A binder for this site on a Helicobacter pylori restriction endonuclease has two kinds of chemistry to satisfy at once. One is a hydrophobic surface formed by a helix and the neighbouring sheet; the other is a strand edge, which offers backbone hydrogen bonds and leads into an arginine-bearing loop.

The target sequence is: MLNAIDGVINDGIIHDEYDIMTKSGVSFEVKTARKGRTNNTFQFNGINPRYNYDFLICLGVCEDQLLYRIFKKDKIHYIHKERKYFMKQNEFKKQLVPMNPDNQVNYKLTLNLKELKEITNLIKELERVLGLD

The starting design, a 76-residue minibinder, is: MSRRSRRRRARLRSLARRVLEFLRRIAPLTRRLLRESGGGRLSPAQQARFRRESREIARELDLPDLSISFSFNDDD

The predicted pose of the binder on its target:
């Protein structure tokens, strides 16, 4: 996704989805993944830590269930000494791995099945992170 | 609590419900495309279809605040 969205130019970025400032003032980035065939992990690709959004929603799609995880974008930390990005939210800590090591624009985040929650929990969690509780 | 604060809370609750509905509607689209690809990568045409249809869902749900990006991988 350097690469990010169809129509992105190397020195310029067209971000129709990212440029929409809304009357609510809250923006979301949604990434969708299926469960890996040989393991219980989901690989969420195309994460860009430099884009402007408030929340990242990782949607895991299984045949019989929907799973999710919500991250605050500002919990993505760049560790200068390691030259790496980490998602560090509460007890969760995991590196965002560059999709292309030569062009570190888009990253992937791999989540285990147990790191995701059933979609039925989403509404209460979303209300909580939006300060509605 | 002020009227302005109540109206803001109502808008955010509506947003939360619409985001949930969006995700629930994205699921069958995702599953259909995965079945068509045999569980593998989506073709460029399938990716364009996903983008178009997901944006239409977002539009129907009045979700201008939602950025939609999508990728599939086989395994990792």
């Amino acid at each position: 996704m350097l690469n990010a969205i169809d129509g992105v130019i190397n020195d310029g970025i067209i971000h129709d989805e990212y440029d929409i400032m809304t009357k609510s003032g809250v923006s979301f980035e949604v990434k969708t993944a299926r469960k890996g065939r040989t393991n219980n992990t989901f690989q969420f690709n195309g994460i860009n830590p430099r884009y402007n959004y408030d929340f990242l929603i990782c949607l895991g799609v299984c045949e019989d269930q929907l799973l999710y995880r919500i991250f605050k974008k500002d919990k993505i930390h760049y560790i200068h000494k390691e030259r790496k990005y980490f998602m560090k939210q509460n007890e969760f800590k995991k590196q965002l791995v560059p999709m292309n090591p030569d062009n570190q624009v888009n990253y992937k985040l791999t989540l285990n099945l147990k790191e995701l929650k059933e979609i039925t929990n989403l509404i209460k969690e979303l209300e909580r992170v939006l300060g509605l509780d | 609590m002020s009227r302005r604060s109540r109206r803001r809370r109502a808008r955010l609750r509506s947003l939360a419900r619409r985001v949930l509905e969006f995700l629930r509607r994205i699921a069958p689209l995702t599953r259909r495309l995965l079945r068509e690809s045999g569980g593998g990568r989506l073709s460029p045409a399938q990716q364009a279809r996903f983008r178009r249809e997901s944006r239409e869902i977002a539009r129907e749900l009045d979700l201008p605040d939602l950025s939609i990006s999508f990728s599939f991988n086989d395994d990792d």

The binder lays its first helix across the hydrophobic surface and pairs a short strand with the target's edge, leaving an acidic tail near target Arg34 and Arg37. All structures here are computed, and every effect on binding is judged from those models rather than measured.

If we introduce Ala16→Pro + Arg51→Val + Asp65→Asn, the prediction is tighter binding. Binder Ala16 reaches only target Leu126, whereas proline also meets Ile123, Glu127, Leu130 and Leu132. Binder Asn65 gives up the aspartate's hydrogen bonds to target Thr22 and Ser24 but stays paired with the Phe28 backbone, and position 51 makes no lasting contact either way. Broader nonpolar contact may help, though the three effects cannot be separated. This candidate becomes the current lead.

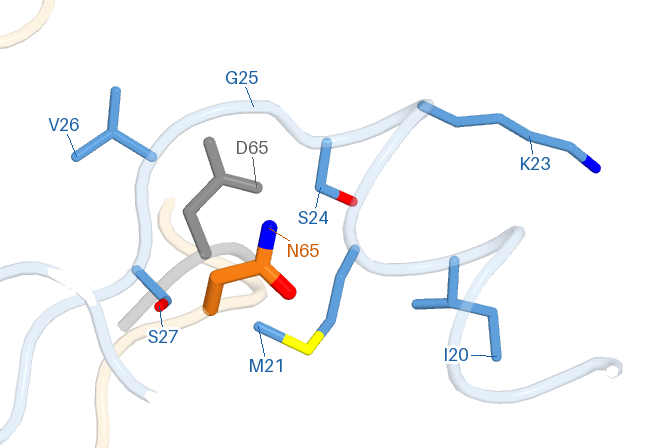
Asp65→Asn near target Ser24, Val26 and Ser27, with the old side chain gray, the new one orange and target residues blue. In every panel, a dashed line is a polar contact in that particular model; the text follows the consensus of the predictions, so the two can differ.

Candidate Pro16→Tyr + Val19→Ala behaves in the model as a severely compromised binder. It cannot be placed on the target with confidence, so there are no new contacts to read. Tyrosine may crowd the target helix, while alanine may leave a gap where binder Val19 meets target Phe28 and Leu126.

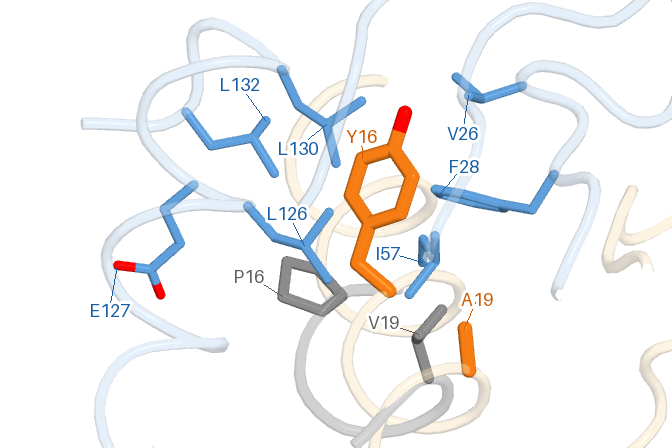
Pro16→Tyr + Val19→Ala, laid onto the earlier pose, with target Phe28, Leu126 and Leu130.

For Leu12→Ile + Leu34→Glu, predicted binding is weaker than that of the current lead. Binder Ile12 still meets target Leu132, and Glu34 adds a salt bridge to target Arg37. However, binder Arg31 and Phe72 lose hydrogen bonds to target Gln65 and Asn45, and the new charge pair apparently does not compensate.

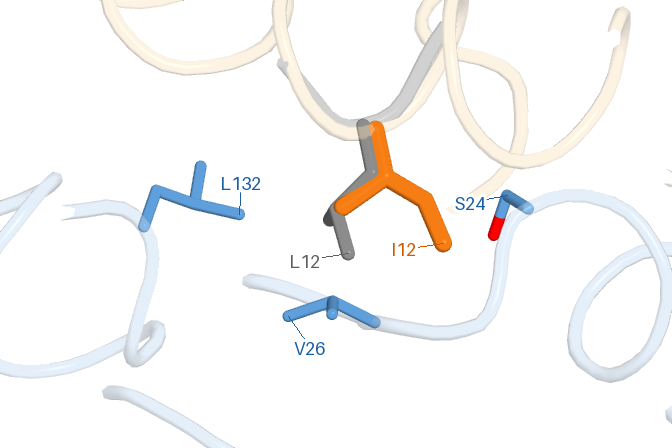
Leu12→Ile beside target Val26 and Leu132.

With Arg31→Ala + Leu34→Asp + Ser71→Gln, we can expect looser binding. Alanine cannot replace binder Arg31's hydrogen bonds to the backbone of target Cys62, Glu63 and Gln65. Binder Gln71 abandons the serine's bonds to target Thr32 and Asn45 and lies against Met99. Although binder Asp34 forms a salt bridge with target Arg34, the pose shifts, plausibly because two polar anchors are gone.

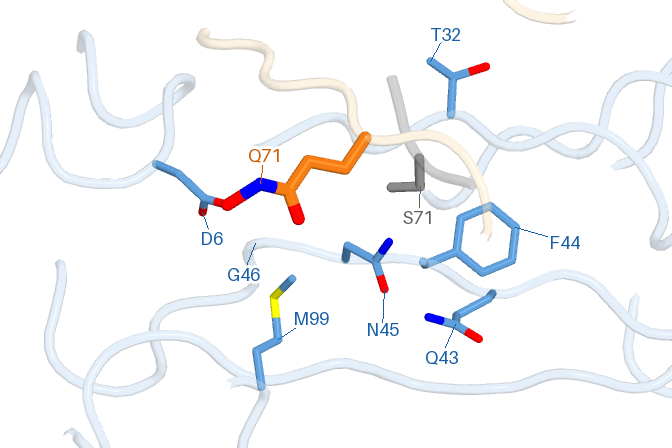
Ser71→Gln among target Thr32, Phe44, Asn45 and Met99.

Asn65→Asp + Ser71→Asp is modelled as a poorer binder. Binder Asp65 recovers its hydrogen bonds to target Thr22 and Ser24, but Asp71 keeps only a contact with target Asn45, and the following binder residues lose bonds to Asn45 and Gln43. A carboxylate cannot donate a hydrogen bond as a hydroxyl does, which may explain the loosening of this stretch.

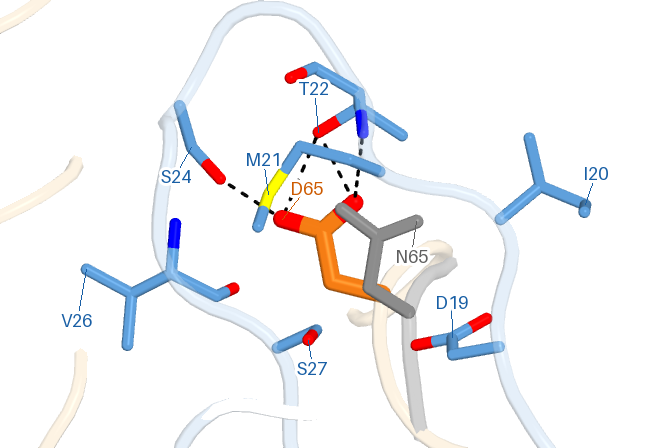
Asn65→Asp near target Thr22, Ser24 and Ser27.

The computed binding of Val19→Lys + Ile68→Val is far weaker than the current lead's. No reliable placement emerges. In the lead, binder Val19 lies against target Phe28 and Leu126, and Ile68 against Val30. Burying a charge in such oily surroundings is a likely cost, though the shorter residue at 68 may contribute.

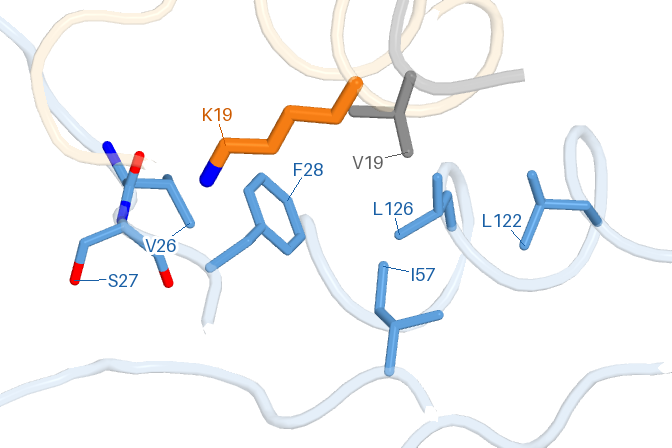
Val19→Lys, laid onto the earlier pose, with target Phe28, Ile57 and Leu126.

Introducing Phe72→Asn + Asn73→Pro gives tighter predicted binding. Binder residue 72 keeps its backbone bond to target Asn45, while Pro73 trades contact with target Gln43 for contact with Arg34. Elsewhere, binder Leu23, Gly40 and Phe50 gain contacts with target Ile119, Arg34 and Thr32, respectively. Proline may steady the tail, or asparagine may suit this loop better than an aromatic ring. Both are carried forward in the new lead.

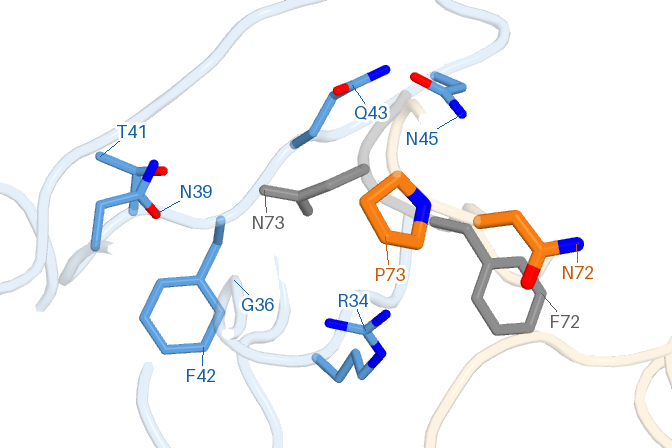
Phe72→Asn + Asn73→Pro beside target Arg34, Gln43 and Asn45.

Candidate Arg8→Leu + Ile26→Thr + Asp76→Tyr is predicted to be about equivalent to the current lead, which stays. Binder position 8 only grazes the target in either form, and Thr26 largely withdraws from target Leu59. Binder Tyr76 replaces a salt bridge to target Arg34 with a hydrogen bond and lies along Gly36 and Arg37, so small gains and losses may cancel.

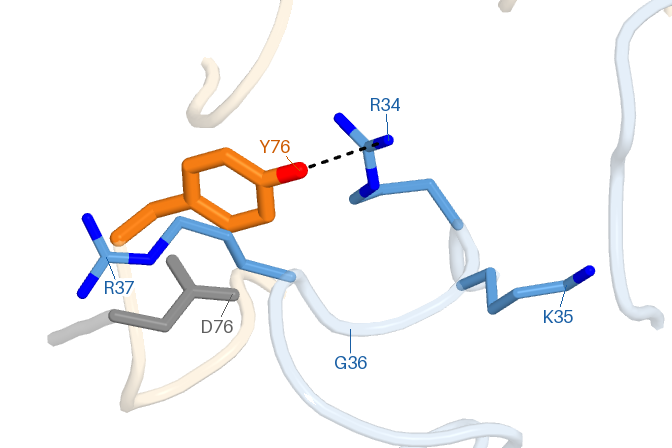
Asp76→Tyr against target Arg34, Gly36 and Arg37.

For Arg8→His + Leu20→Ile + Ser67→Arg, modelled binding is on par with the lead's. Binder His8 has no persistent contact, and Ile20 keeps the leucine's partners, target Ile119, Leu122 and Ile123. Binder Arg67 turns a hydrogen bond with target Glu29 into a salt bridge while preserving the strand pairing, which probably matters more than this side chain.

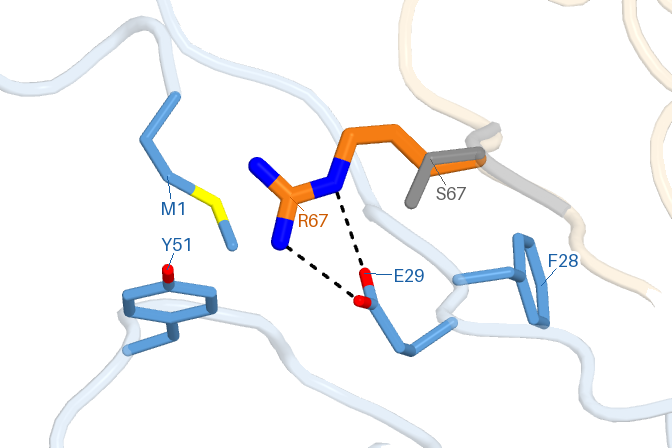
Ser67→Arg near target Phe28 and Glu29.

If we make Leu23→Tyr + Ser71→Val, the models point to looser binding. Binder Tyr23 keeps target Leu59 and reaches Val30, Ile57 and Leu122, but loses Ile119. Binder Val71 preserves strand pairing yet has no hydroxyl for the backbone of target Thr32 and Asn45. Either those lost bonds or a bulky, partly polar ring in the hydrophobic patch could be responsible.

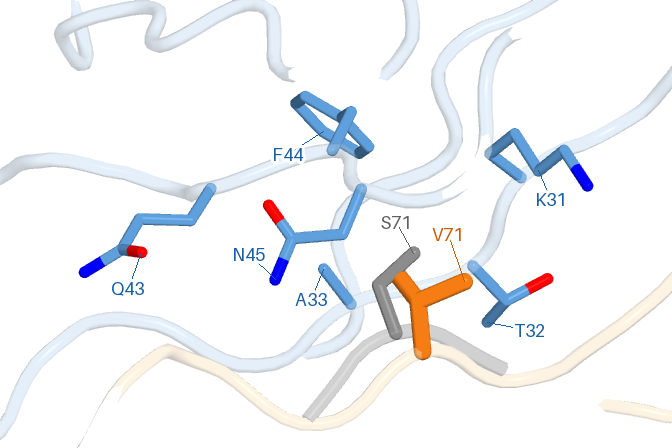
Ser71→Val among target Thr32, Phe44 and Asn45.

Pro16→Gly + Leu23→Gly + Ser71→Ala comes out as a much poorer binder in prediction. The glycines leave the binder only brushing target Ile123, Leu126, Leu59 and Leu66, and glycine also tends to destabilize helices. Binder Ala71 lacks the serine's side-chain hydrogen bonds, so both halves of the interface lose support.

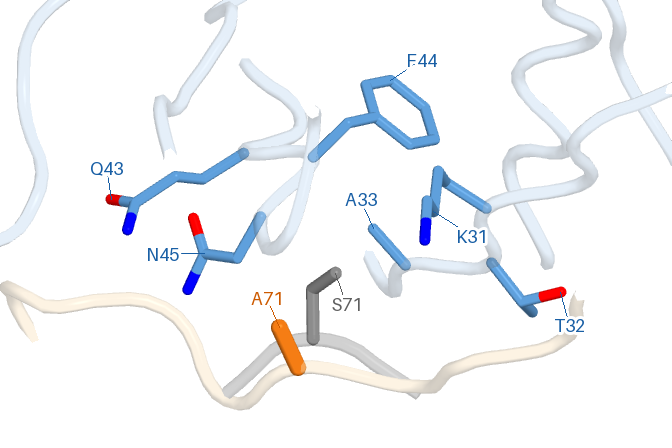
Ser71→Ala with target Thr32, Phe44 and Asn45.

The expected binding of Leu20→Phe + Pro73→Asn matches that of the current lead, which is retained. Binder Phe20 meets the same target residues as leucine, and Asn73 returns from target Arg34 to Gln43. This hints that Pro73 is not essential to the earlier gain, unless the phenylalanine masks its loss.

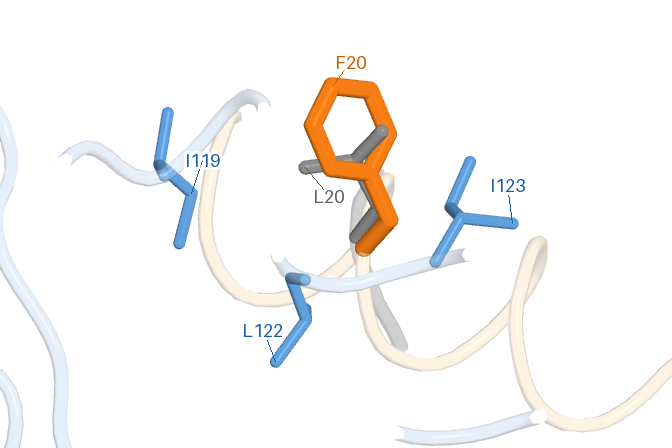
Leu20→Phe against target Ile119, Leu122 and Ile123.

With Pro16→Arg + Ala27→Val + Leu66→Gln, the prediction is much looser binding. Binder Arg16 gains a salt bridge to target Glu127 but loses Ile123, while Val27 still meets target Leu66. On the binder strand, Gln66 hydrogen-bonds to the backbone of target Phe28 and lets go of Val30. The pose shifts, suggesting that polar links are poor replacements for hydrophobic contact here.

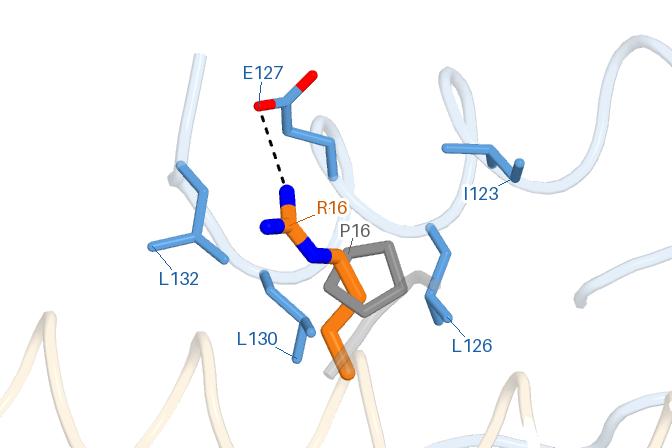
Pro16→Arg beside target Leu126, Glu127 and Leu130.

Candidate Arg8→Tyr + Pro16→Ala + Phe50→Tyr performs in the model about like the lead and does not replace it. Binder Ala16 shrinks back to target Leu126 alone, but Tyr8 settles against target Ile20, Tyr50 adds a hydrogen bond to Thr32, and binder Arg9 and Arg13 regain Leu132. Proline at 16 thus seems dispensable, at least in this company.

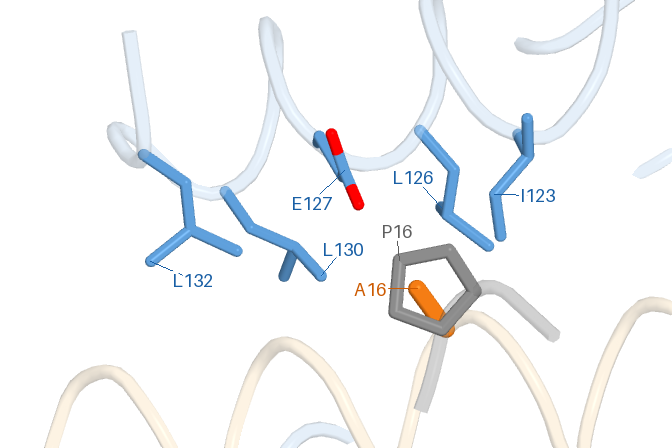
Pro16→Ala near target Ile123, Leu126 and Leu130.

For Leu12→Ala + Phe70→Arg, computed binding falls far below the lead's. Binder Ala12 scarcely reaches target Leu132, and Arg70 surrenders most of the phenylalanine's contact with target Thr32 and Ala33. Other contacts along the binder helix also go, so these hydrophobic residues may help seat the whole interface.

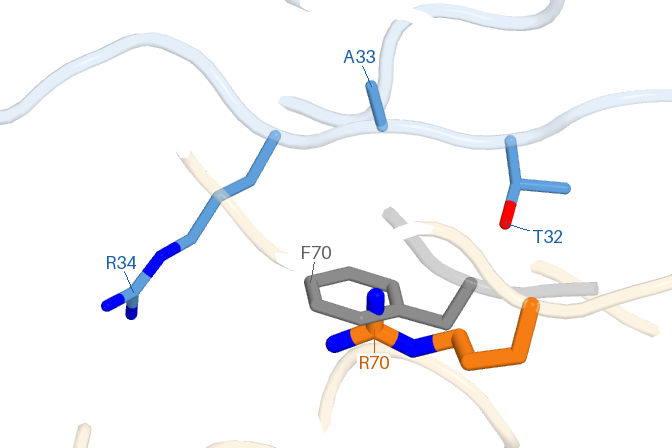
Phe70→Arg near target Thr32, Ala33 and Arg34.

Introducing Pro16→Ile + Leu20→Met + Ala27→Ile loosens predicted binding. Binder Ile16 misses target Ile123 and Leu132, Met20 loses Ile119, and Ile27 finds nothing beyond target Leu66. Binder Val19 and Leu23 also lose contacts, as if the larger residues at 16 and 27 hold the helix away. Hydrophobicity alone appears insufficient.

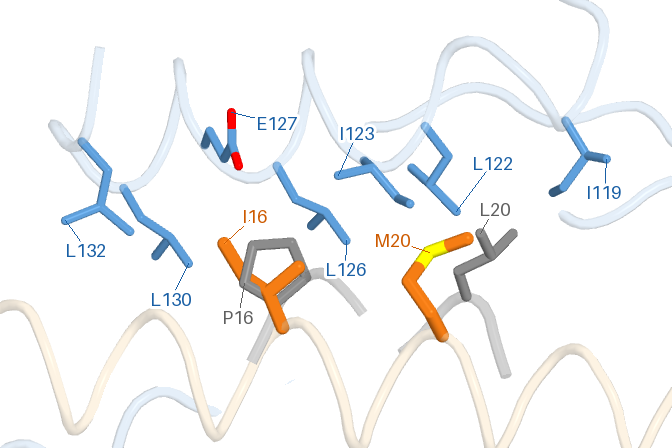
Pro16→Ile + Leu20→Met along target Ile119, Ile123, Leu126 and Leu130.

Leu15→Gly + Phe70→Gln + Asp76→Gln is modelled as a greatly weakened binder. Binder Gly15 vacates target Val26 and Phe28, and Gln70 offers a hydrogen bond to Thr32 in place of the ring's contact. Binder Gln76 leaves target Arg34 and Arg37 for Asn100 as the pose shifts. The lost hydrophobic anchors are plausible causes, though no substitution is tested alone.

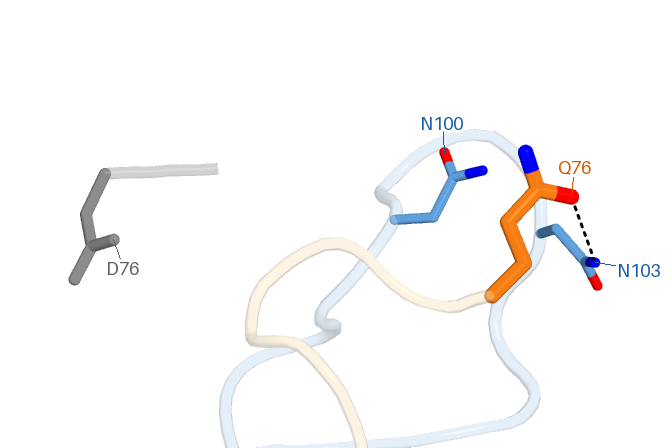
Asp76→Gln near target Asn100 and Asn103, with the old binder laid onto the new pose.

The best design overall carries Ala16→Pro + Arg51→Val + Asp65→Asn + Phe72→Asn + Asn73→Pro. It has a confidently modelled interface and is predicted to bind far better than the start.

Its sequence is: MSRRSRRRRARLRSLPRRVLEFLRRIAPLTRRLLRESGGGRLSPAQQARFVRESREIARELDLPNLSISFSNPDDD

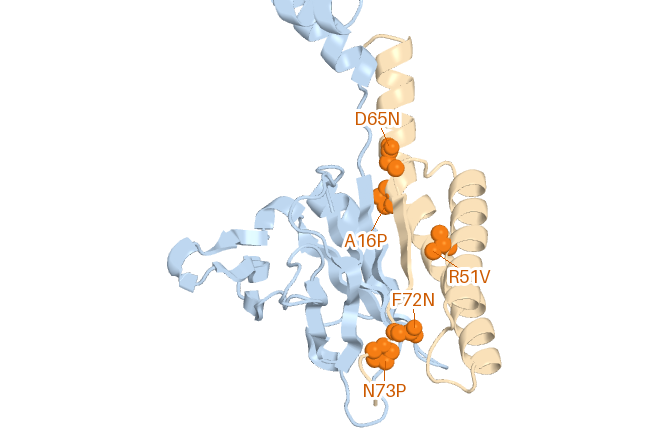
The whole final complex, with the target pale blue, the binder pale orange and side chains that differ from the start as orange spheres.

What the predictions favor, with the caution that substitutions were always tested in groups, is a closely fitted hydrophobic helix beside a well-paired strand. Binder Leu12, Leu15, Val19 and Leu23 should stay nonpolar to cover target Leu132, Phe28, Leu126 and Leu59. Position 16 suits compact proline or alanine, position 27 is best left small, and position 20 accepts leucine, isoleucine or phenylalanine. Binder Arg31 is worth keeping for the target backbone around Cys62.

On the binder strand, the models favor hydrophobic Leu66, Ile68 and Phe70, intact backbone pairing from target Phe28 to Thr32, and serine at 71, whose small hydroxyl reaches the backbone of target Thr32 and Asn45. Binder positions 8, 67 and 76 look more tolerant. The changes to avoid are glycine in the contact helix, bulky residues at 16, polar or charged groups at the hydrophobic anchors, and salt bridges gained at the expense of close packing or backbone hydrogen bonds.